# Design review of a nanobody against a RelE/ParE family toxin

The target is a type II toxin-antitoxin system RelE/ParE family toxin from Bacteroidota.

Target sequence: MEITVRKSFVKELQKLPSKIQQSVREILDELEQALDLESSGVDYKYMEGQKKGQNYYRIRVGGWRMGVEYKPPVDEQTAAAIVITILSRGDIYKKFPPK

Starting nanobody, numbered sequentially along the chain: EVQLVESGGGVVQPGGSLRLSCAASGFIVEDSDVSWVRQAPGKGPEWVSSIMGTLPLSLYADSVKGRFTISRDNSKNTLYLQMNSLRPEDTALYYCARDENVGFGSAYDYSSQGTLVTVSS

In silico complex, binder last:
């Protein structure tokens, strides 16, 4: 699928331990090669309580969570994900999805 | 033919700076994941920094964060490592490498021969 990253995510990731940075790199490569989120093999979960028309997920990376917006494949359109943030397990449920 | 040719090594005092260059041929640096790796005397290879080809993403080892900056010049197909605030523990052979597989460990299919960086008073 096509991947886009936000500048905020890049800044947040660079502050994290190098082990987490490498795990994120691996996850991003798995997502790029996958046809959809379900076939990617990443540990994803739908974010509860989001508005109609939003499609936010979190992906587990050790004690951290990547917040993404997912666009599933429709007809001939390739799936896409926008990587918005990476936060601690506790913080992701307080700060993501953006209101 | 894939080739990587590095330069910029030398001897510096602690607190000094060096800029390493790595010119690539036979592939496009902009489209590839490329890394700097170092090997200190008597030790195994240590990953230093990577820049991802398709994403605006640069990664750093904990030991070099805030001191080293990876960059590339796509018009010259060249990778750089700016090393500031150098310490004696940064003394190593530095080489650049292309990542073929991103997984549970760095997998490099091509690497340069290396340039020696010595940090001593």
């Amino acid at each position: 699928m096509e991947i886009t990253v936000r500048k905020s995510f890049v800044k947040e990731l660079q502050k994290l331990p190098s082990k987490i940075q490498q795990s994120v790199r691996e996850i991003l490569d798995e997502l790029e090669q996958a046809l959809d989120l379900e076939s990617s093999g990443v540990d994803y979960k739908y974010m509860e309580g989001q508005k109609k028309g939003q499609n936010y997920y979190r992906i587990r990376v050790g004690g951290w969570r990547m917040g993404v917006e997912y666009k599933p494949p429709v007809d001939e359109q390739t799936a896409a994900a926008i990587v918005i943030t990476i936060l601690s397990r506790g913080d992701i449920y307080k700060k993501f999805p953006p209101k | 033919e894939v080739q990587l040719v590095e330069s910029g090594g030398g001897v510096v005092q602690p607190g000094g700076s060096l800029r390493l260059s790595c010119a690539a041929s036979g592939f496009i640096v902009e489209d590839s994941d490329v890394s700097w790796v170092r090997q200190a005397p008597g030790k195994g290879p240590e990953w230093v920094s990577s820049i991802m080809g398709t994403l605006p993403l640069s990664l750093y080892a904990d030991s070099v964060k805030g001191r080293f900056t990876i960059s590339r010049d796509n018009s010259k197909n060249t990778l750089y490592l700016q090393m500031n605030s150098l310490r004696p523990e940064d003394t190593a052979l530095y080489y650049c490498a292309r990542d073929e597989n991103v997984g549970f460990g760095s997998a490099y299919d091509y690497s340069s021969q290396g340039t020696l960086v010595t940090v001593s008073s």

All structures and outcomes are computed rather than measured, with each replacement's effect inferred from how a model rates the predicted interface.

## The binder's CDR loops and their flanks

Changing binder serine 58 to aspartate is predicted to impair binding. It adds a negative charge to CDR2, but neither this mutant nor the starting nanobody is placed reliably on the target, so contacts cannot explain the result. The starting design remains the reference, the best design so far, on which each new mutant is built.

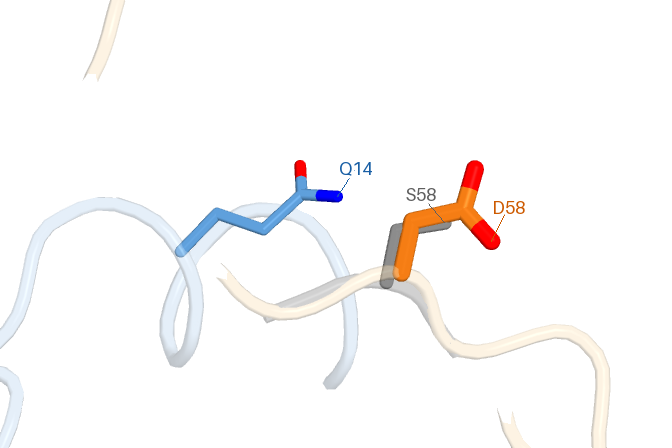
Serine 58 to aspartate, with the old side chain in gray, the new one in orange and target Gln14 in blue. Only one of the repeated predictions is pictured each time, with dashes for its possible hydrogen bonds; the text goes by what most predictions agree on, which may be fewer bonds.

Aspartate 33 to phenylalanine gives a poorer predicted binder. An aromatic ring takes the place of a small acid in CDR1, but the binding geometry is still too uncertain to say what it meets.

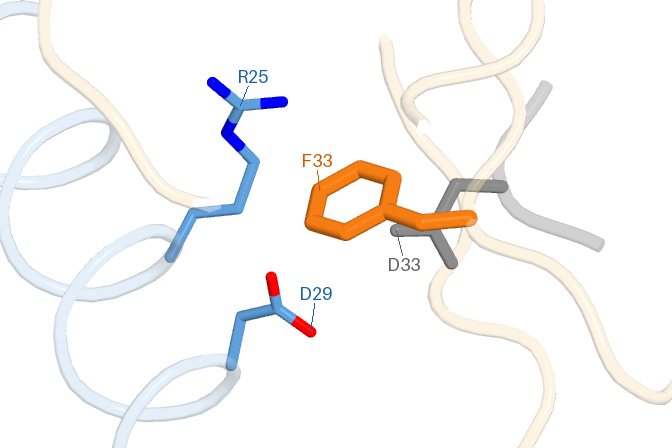
Aspartate 33 to phenylalanine, with target Arg25 and Asp29.

Leucine 59 to valine is also predicted to impair binding. The side chain stays hydrophobic while becoming shorter and branching nearer the backbone. Without a dependable model of the complex, the cause is unknown.

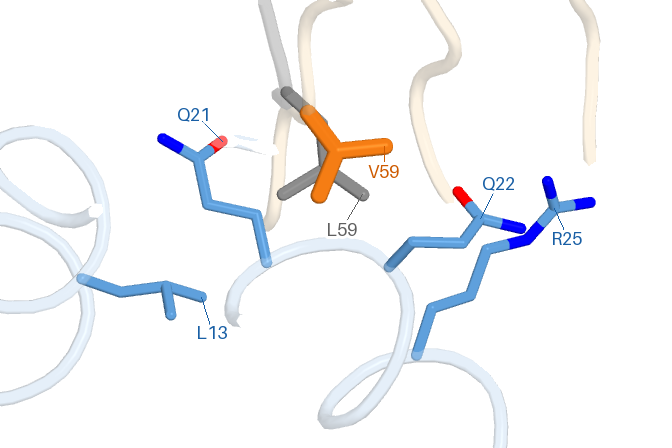
Leucine 59 to valine, with target Leu13, Gln21, Gln22 and Arg25.

A mutant combining leucine 57 to histidine, serine 58 to threonine and glycine 103 to leucine is a poorer predicted binder. It makes CDR2 more polar and puts bulk at a flexible point of CDR3. Its placement is unresolved, and no single replacement can be blamed.

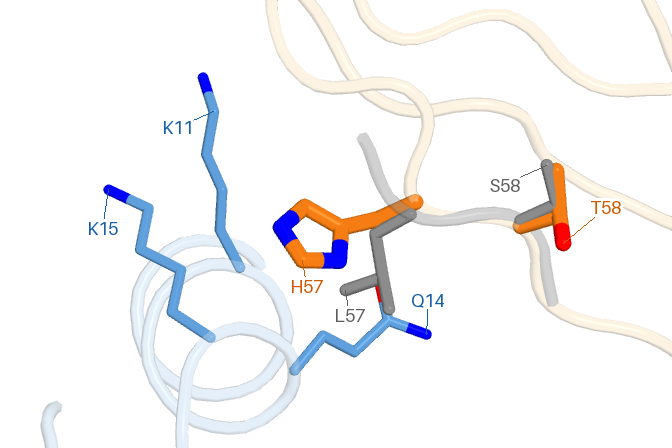
Leucine 57 to histidine and serine 58 to threonine, with target Lys11, Gln14 and Lys15 and the old binder laid onto the new pose.

Together, threonine 54 to serine, leucine 55 to glycine, valine 102 to threonine and phenylalanine 104 to tyrosine are predicted to impair binding. Both CDR2 and CDR3 become less hydrophobic, though there are no trustworthy contacts to connect that with the outcome.

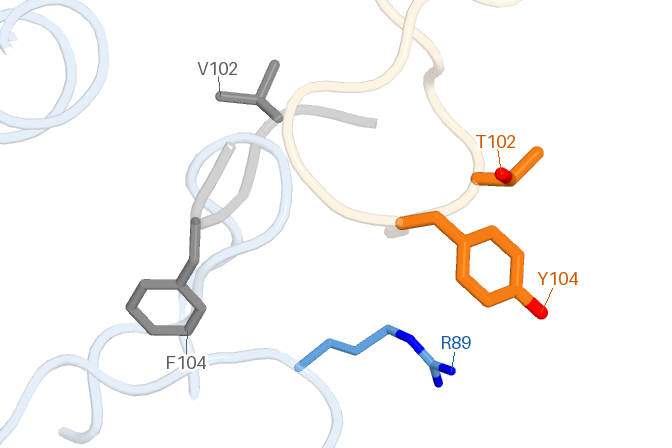
Phenylalanine 104 to tyrosine and valine 102 to threonine, with target Arg89 and the old binder laid onto the new pose.

Serine 50 to tryptophan, valine 102 to aspartate and phenylalanine 104 to tyrosine make a poorer predicted binder. The mutant carries a large ring at the base of CDR2 and an extra acid in CDR3, and it too finds no clear position on the toxin.

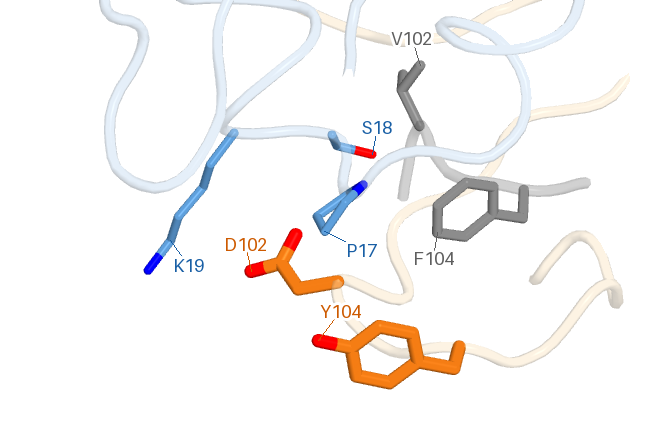
Valine 102 to aspartate and phenylalanine 104 to tyrosine, with target Pro17, Ser18 and Lys19 and the old binder superposed on the new pose.

The combination of leucine 57 to glycine, leucine 59 to phenylalanine and valine 102 to isoleucine is predicted to impair binding. One hydrophobic side chain is removed and two are enlarged, while the docking stays uncertain. The starting design is still the reference.

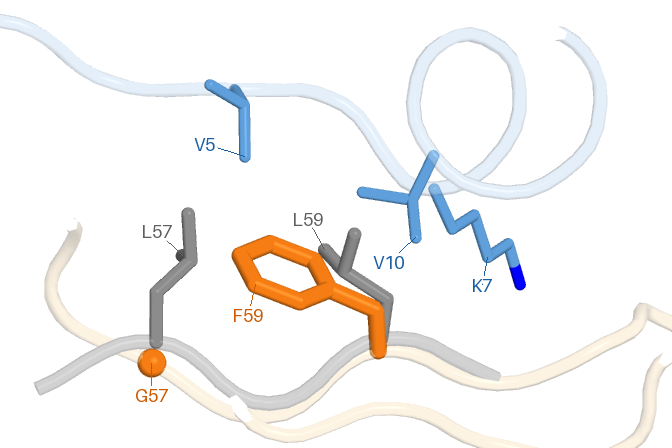
Leucine 59 to phenylalanine and leucine 57 to glycine, with target Val5, Lys7 and Val10 and the old binder superposed on the new pose.

Proline 56 to aspartate is predicted to improve binding, and this mutant becomes the reference. The nanobody now has a defined position on the target, yet Asp56 itself makes no consistent contact. The benefit may be indirect: proline restricts the backbone, and replacing it could let neighbouring CDR2 residues settle against the toxin.

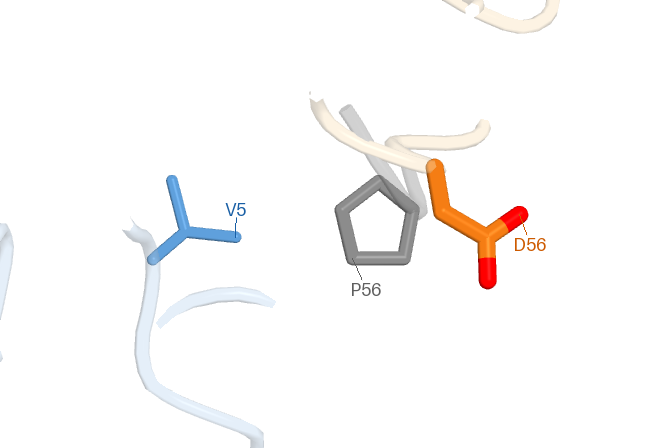
Proline 56 to aspartate, with target Val5.

## The target helix around Arg25 and Asp29

Methionine 52 to glutamine yields a far poorer predicted binder. In the reference, binder Met52 rests against target Arg25 and Leu28, whereas the mutant can no longer be placed with confidence. Glutamine is similar in length but ends in a polar amide, so the complex at this stage may depend on methionine's nonpolar contact. Met52 stays.

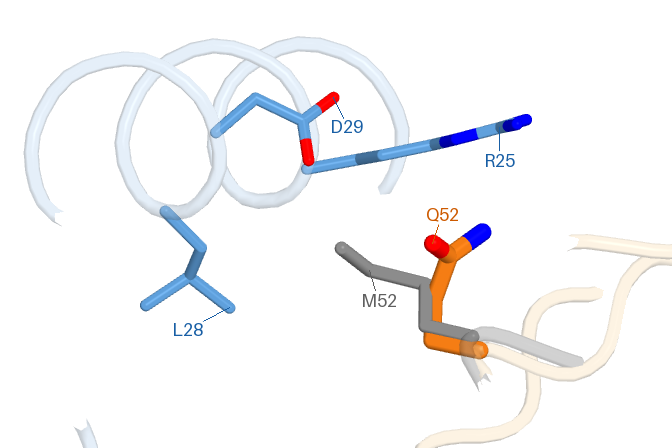
Methionine 52 to glutamine, with target Arg25, Leu28 and Asp29 and the mutant laid onto the earlier design's pose.

Aspartate 33 to tryptophan is predicted to improve binding greatly and is carried forward. Binder Asp33 forms a salt bridge with target Arg25 but also lies near the like charge of target Asp29. Trp33 lies against Arg25 and hydrogen bonds to Asp29, apparently turning a repulsion into an attraction. Elsewhere, binder Ser58 gains a hydrogen bond to target Gln14, while binder Met52, Leu55 and Leu57 lose their packing against target Arg25, Leu28 and Leu13, respectively.

Phenylalanine lacks tryptophan's ring NH, which may be why it does not help at this position. That mutant still has Pro56, however, so the comparison is imperfect.

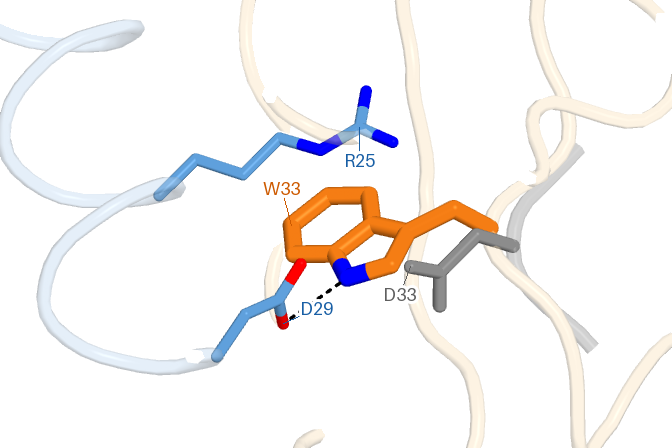
Aspartate 33 to tryptophan, with target Arg25 and Asp29.

Valine 34 to methionine, asparagine 101 to lysine and valine 102 to serine together give a better predicted binder, and all three enter the reference. Binder position 34 has no lasting target contact in either form, and position 101 only grazes target Arg25 before and after. Binder Val102 packs against target Arg25 and Glu26, whereas Ser102 just brushes Asp29. A lysine might complement the acids of this helix, but the contacts do not explain the gain or single out its source.

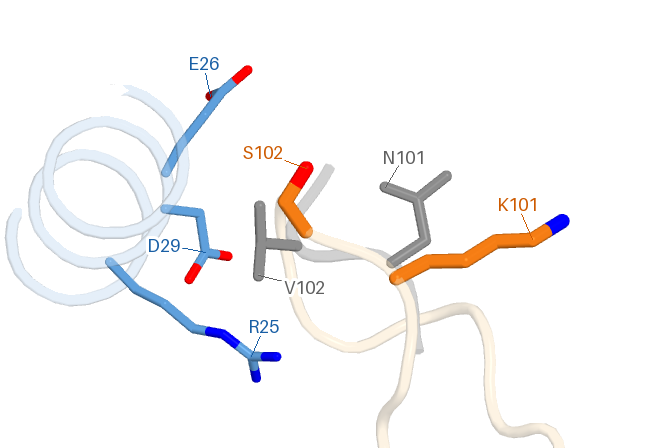
Asparagine 101 to lysine and valine 102 to serine, with target Arg25, Glu26 and Asp29.

A mutant with tryptophan 33 to glutamate, leucine 57 to methionine, aspartate 99 to tryptophan and glycine 103 to tyrosine is a far poorer predicted binder and is set aside. Binder Glu33 packs against target Arg25 and forms a salt bridge with it, but puts a negative charge beside Asp29 in place of the hydrogen bond. Binder Trp99 still touches Arg25 but lacks the salt bridge that Asp99 makes. These changes in charge are plausible causes.

Binder Met57 extends its reach from target Val10 to include Phe9 and Leu13, and Tyr103 loses glycine's faint contact with the helix. Binder Ser50, Asp62 and Lys101 gain contacts with target Arg25, Ser18 and Asp29, respectively, while binder Tyr60 stops packing against target Gln14. The added contacts evidently do not make up for the losses.

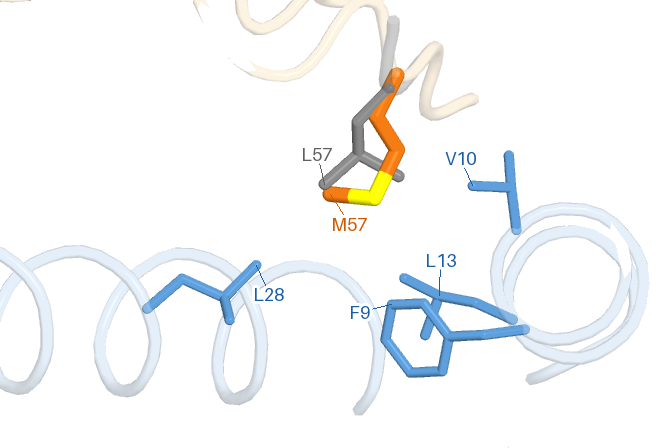
Leucine 57 to methionine, with target Phe9, Val10, Leu13 and Leu28.

Aspartate 99 to tryptophan, glycine 103 to asparagine and phenylalanine 104 to asparagine are jointly predicted to impair binding severely, so the reference stands. Binder Trp99 spreads across target Arg25, Glu26 and Asp29 at the cost of the salt bridge. Neither asparagine holds a contact, which removes the packing of binder Phe104 against target Gln22. Binder Ser50 again bonds to Arg25 and Lys101 reaches target Gln33, while Tyr60 again loses its packing against Gln14.

Both Trp99 mutants fare badly, suggesting that charge pairing with Arg25 matters more here than broad coverage, although neither isolates that replacement.

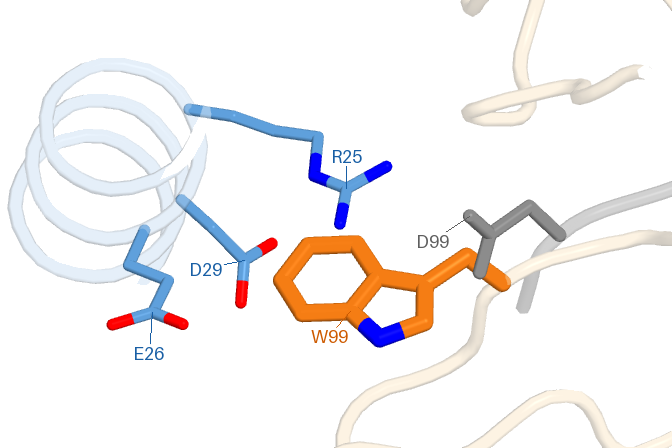
Aspartate 99 to tryptophan, with target Arg25, Glu26 and Asp29.

## CDR1 and CDR2, from the target's first strand to Glu32

Aspartate 56 to valine is predicted to impair binding and is not kept. Binder Asp56 only skims target Val10, and Val56 makes similarly glancing contact with Val5 and Val10. Since aspartate does better than both proline and valine, this position may suit a polar residue that fits a turn and tolerates solvent. Direct contacts offer little explanation.

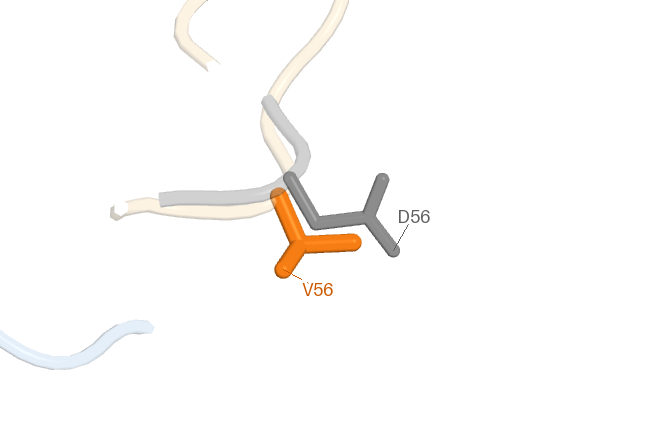
Aspartate 56 to valine, with no target residue near enough to be drawn.

Isoleucine 28 to threonine, glutamate 30 to serine, methionine 52 to histidine and glutamate 100 to serine produce a better predicted binder, which becomes the reference. By now binder Met52 has no persistent target contact, and His52 adds a hydrogen bond to target Glu32. This may be why a polar residue is acceptable here, whereas glutamine displaces a methionine that is still engaged.

Binder positions 28, 30 and 100 make no regular contact before or after. Removing two glutamates could still ease the approach to the helix's acidic residues, so His52 cannot take sole credit.

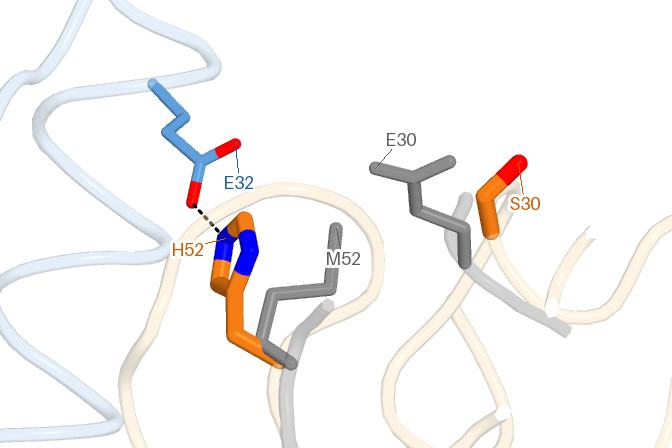
Methionine 52 to histidine and glutamate 30 to serine, with target Glu32.

Combining tryptophan 33 to aspartate, serine 58 to threonine and tyrosine 108 to phenylalanine is predicted to impair binding sharply, and the reference is unchanged. Binder Asp33 gives up tryptophan's contacts with target Arg25 and Asp29 and leaves a like charge near the latter. Binder Asp99 also stops packing against Arg25, while Ser50 and Thr54 gain hydrogen bonds to target Arg25 and Glu32, respectively. Because binder Thr58 preserves the bonds to target Gln14 and position 108 stays off the interface, losing Trp33 is the likeliest cause.

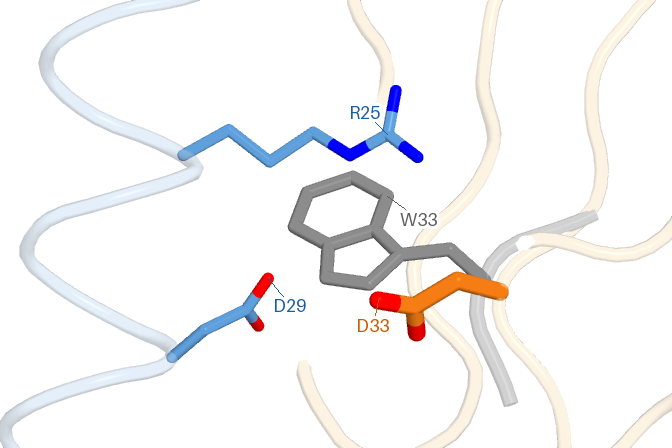
Tryptophan 33 to aspartate, with target Arg25 and Asp29.

Serine 32 to tyrosine, leucine 55 to glycine and phenylalanine 104 to lysine make a poorer predicted binder and are dropped. Binder Leu55 covers Ile3 and Val5 on the target's first strand, a hydrophobic contact that glycine cannot supply. Binder positions 32 and 104 have no stable contact in either design, which points to Leu55 without proving it. The interface also shifts: binder Ser50, His52 and Asp62 gain contacts with target Arg25, Glu32 and Pro17, while binder Tyr60 and Asp99 lose packing against Gln14 and Arg25, respectively.

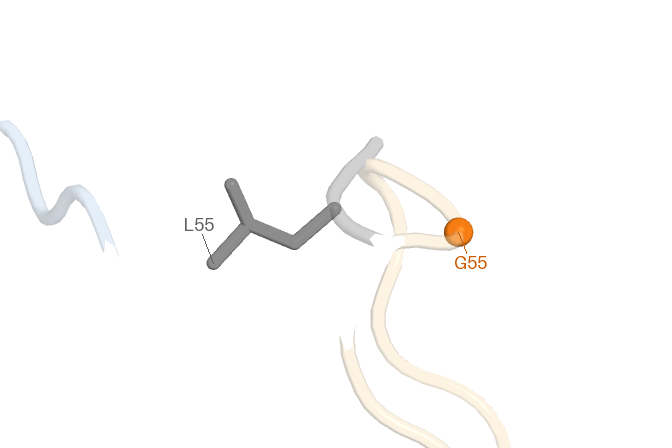
Leucine 55 to glycine, with the old binder laid onto the new pose and no target residue near enough to be drawn.

## The whole interface

The best design overall carries Thr28, Ser30, Trp33, Met34, His52, Asp56, Ser100, Lys101 and Ser102. It is a far better predicted binder than the starting nanobody, and its interface is modelled with confidence.

Final sequence: EVQLVESGGGVVQPGGSLRLSCAASGFTVSDSWMSWVRQAPGKGPEWVSSIHGTLDLSLYADSVKGRFTISRDNSKNTLYLQMNSLRPEDTALYYCARDSKSGFGSAYDYSSQGTLVTVSS

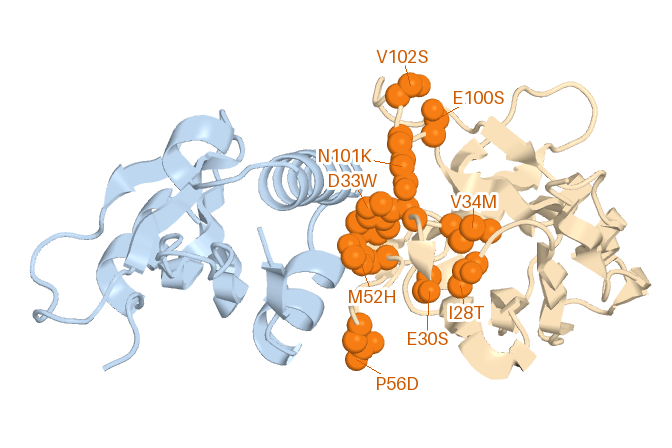
The final complex, with the target in pale blue, the binder in pale orange and the side chains that differ from the start as orange spheres.

The predictions favor a binder that accommodates both charges of the target's Arg25 and Asp29, which lie a helical turn apart. The strongest evidence is for tryptophan at binder position 33, offering a flat surface to the arginine and a hydrogen bond donor to the aspartate. An acid at position 99, paired with Arg25, and a hydrogen-bonding histidine at 52, facing target Glu32, also appear favorable, though that evidence comes from combined replacements.

Hydrophobic side chains extend the modelled interface, with binder Leu55 on target Ile3 and Val5, Leu57 on Val10, Leu59 on Leu13, Gln21 and Arg25, and Trp47 on Gln22. A small hydroxyl residue at binder position 58 bonds to target Gln14, and binder Tyr60 lies against that glutamine while making a backbone hydrogen bond to target Gln21. Binder Asp62 bonds to target Ser18, and binder Lys65 to the backbone of target Leu16. Positions 47, 60, 62 and 65 are untested, so their roles rest on the modelled structure alone.

The predictions favor aspartate over proline or valine at position 56, even though it hardly meets the target. They argue against an acid at 33, a bulky neutral residue in place of Asp99, and trimming the leucines of CDR2. Extra contact area does not by itself improve predicted binding when it comes at the expense of the chemistry around Arg25 and Asp29.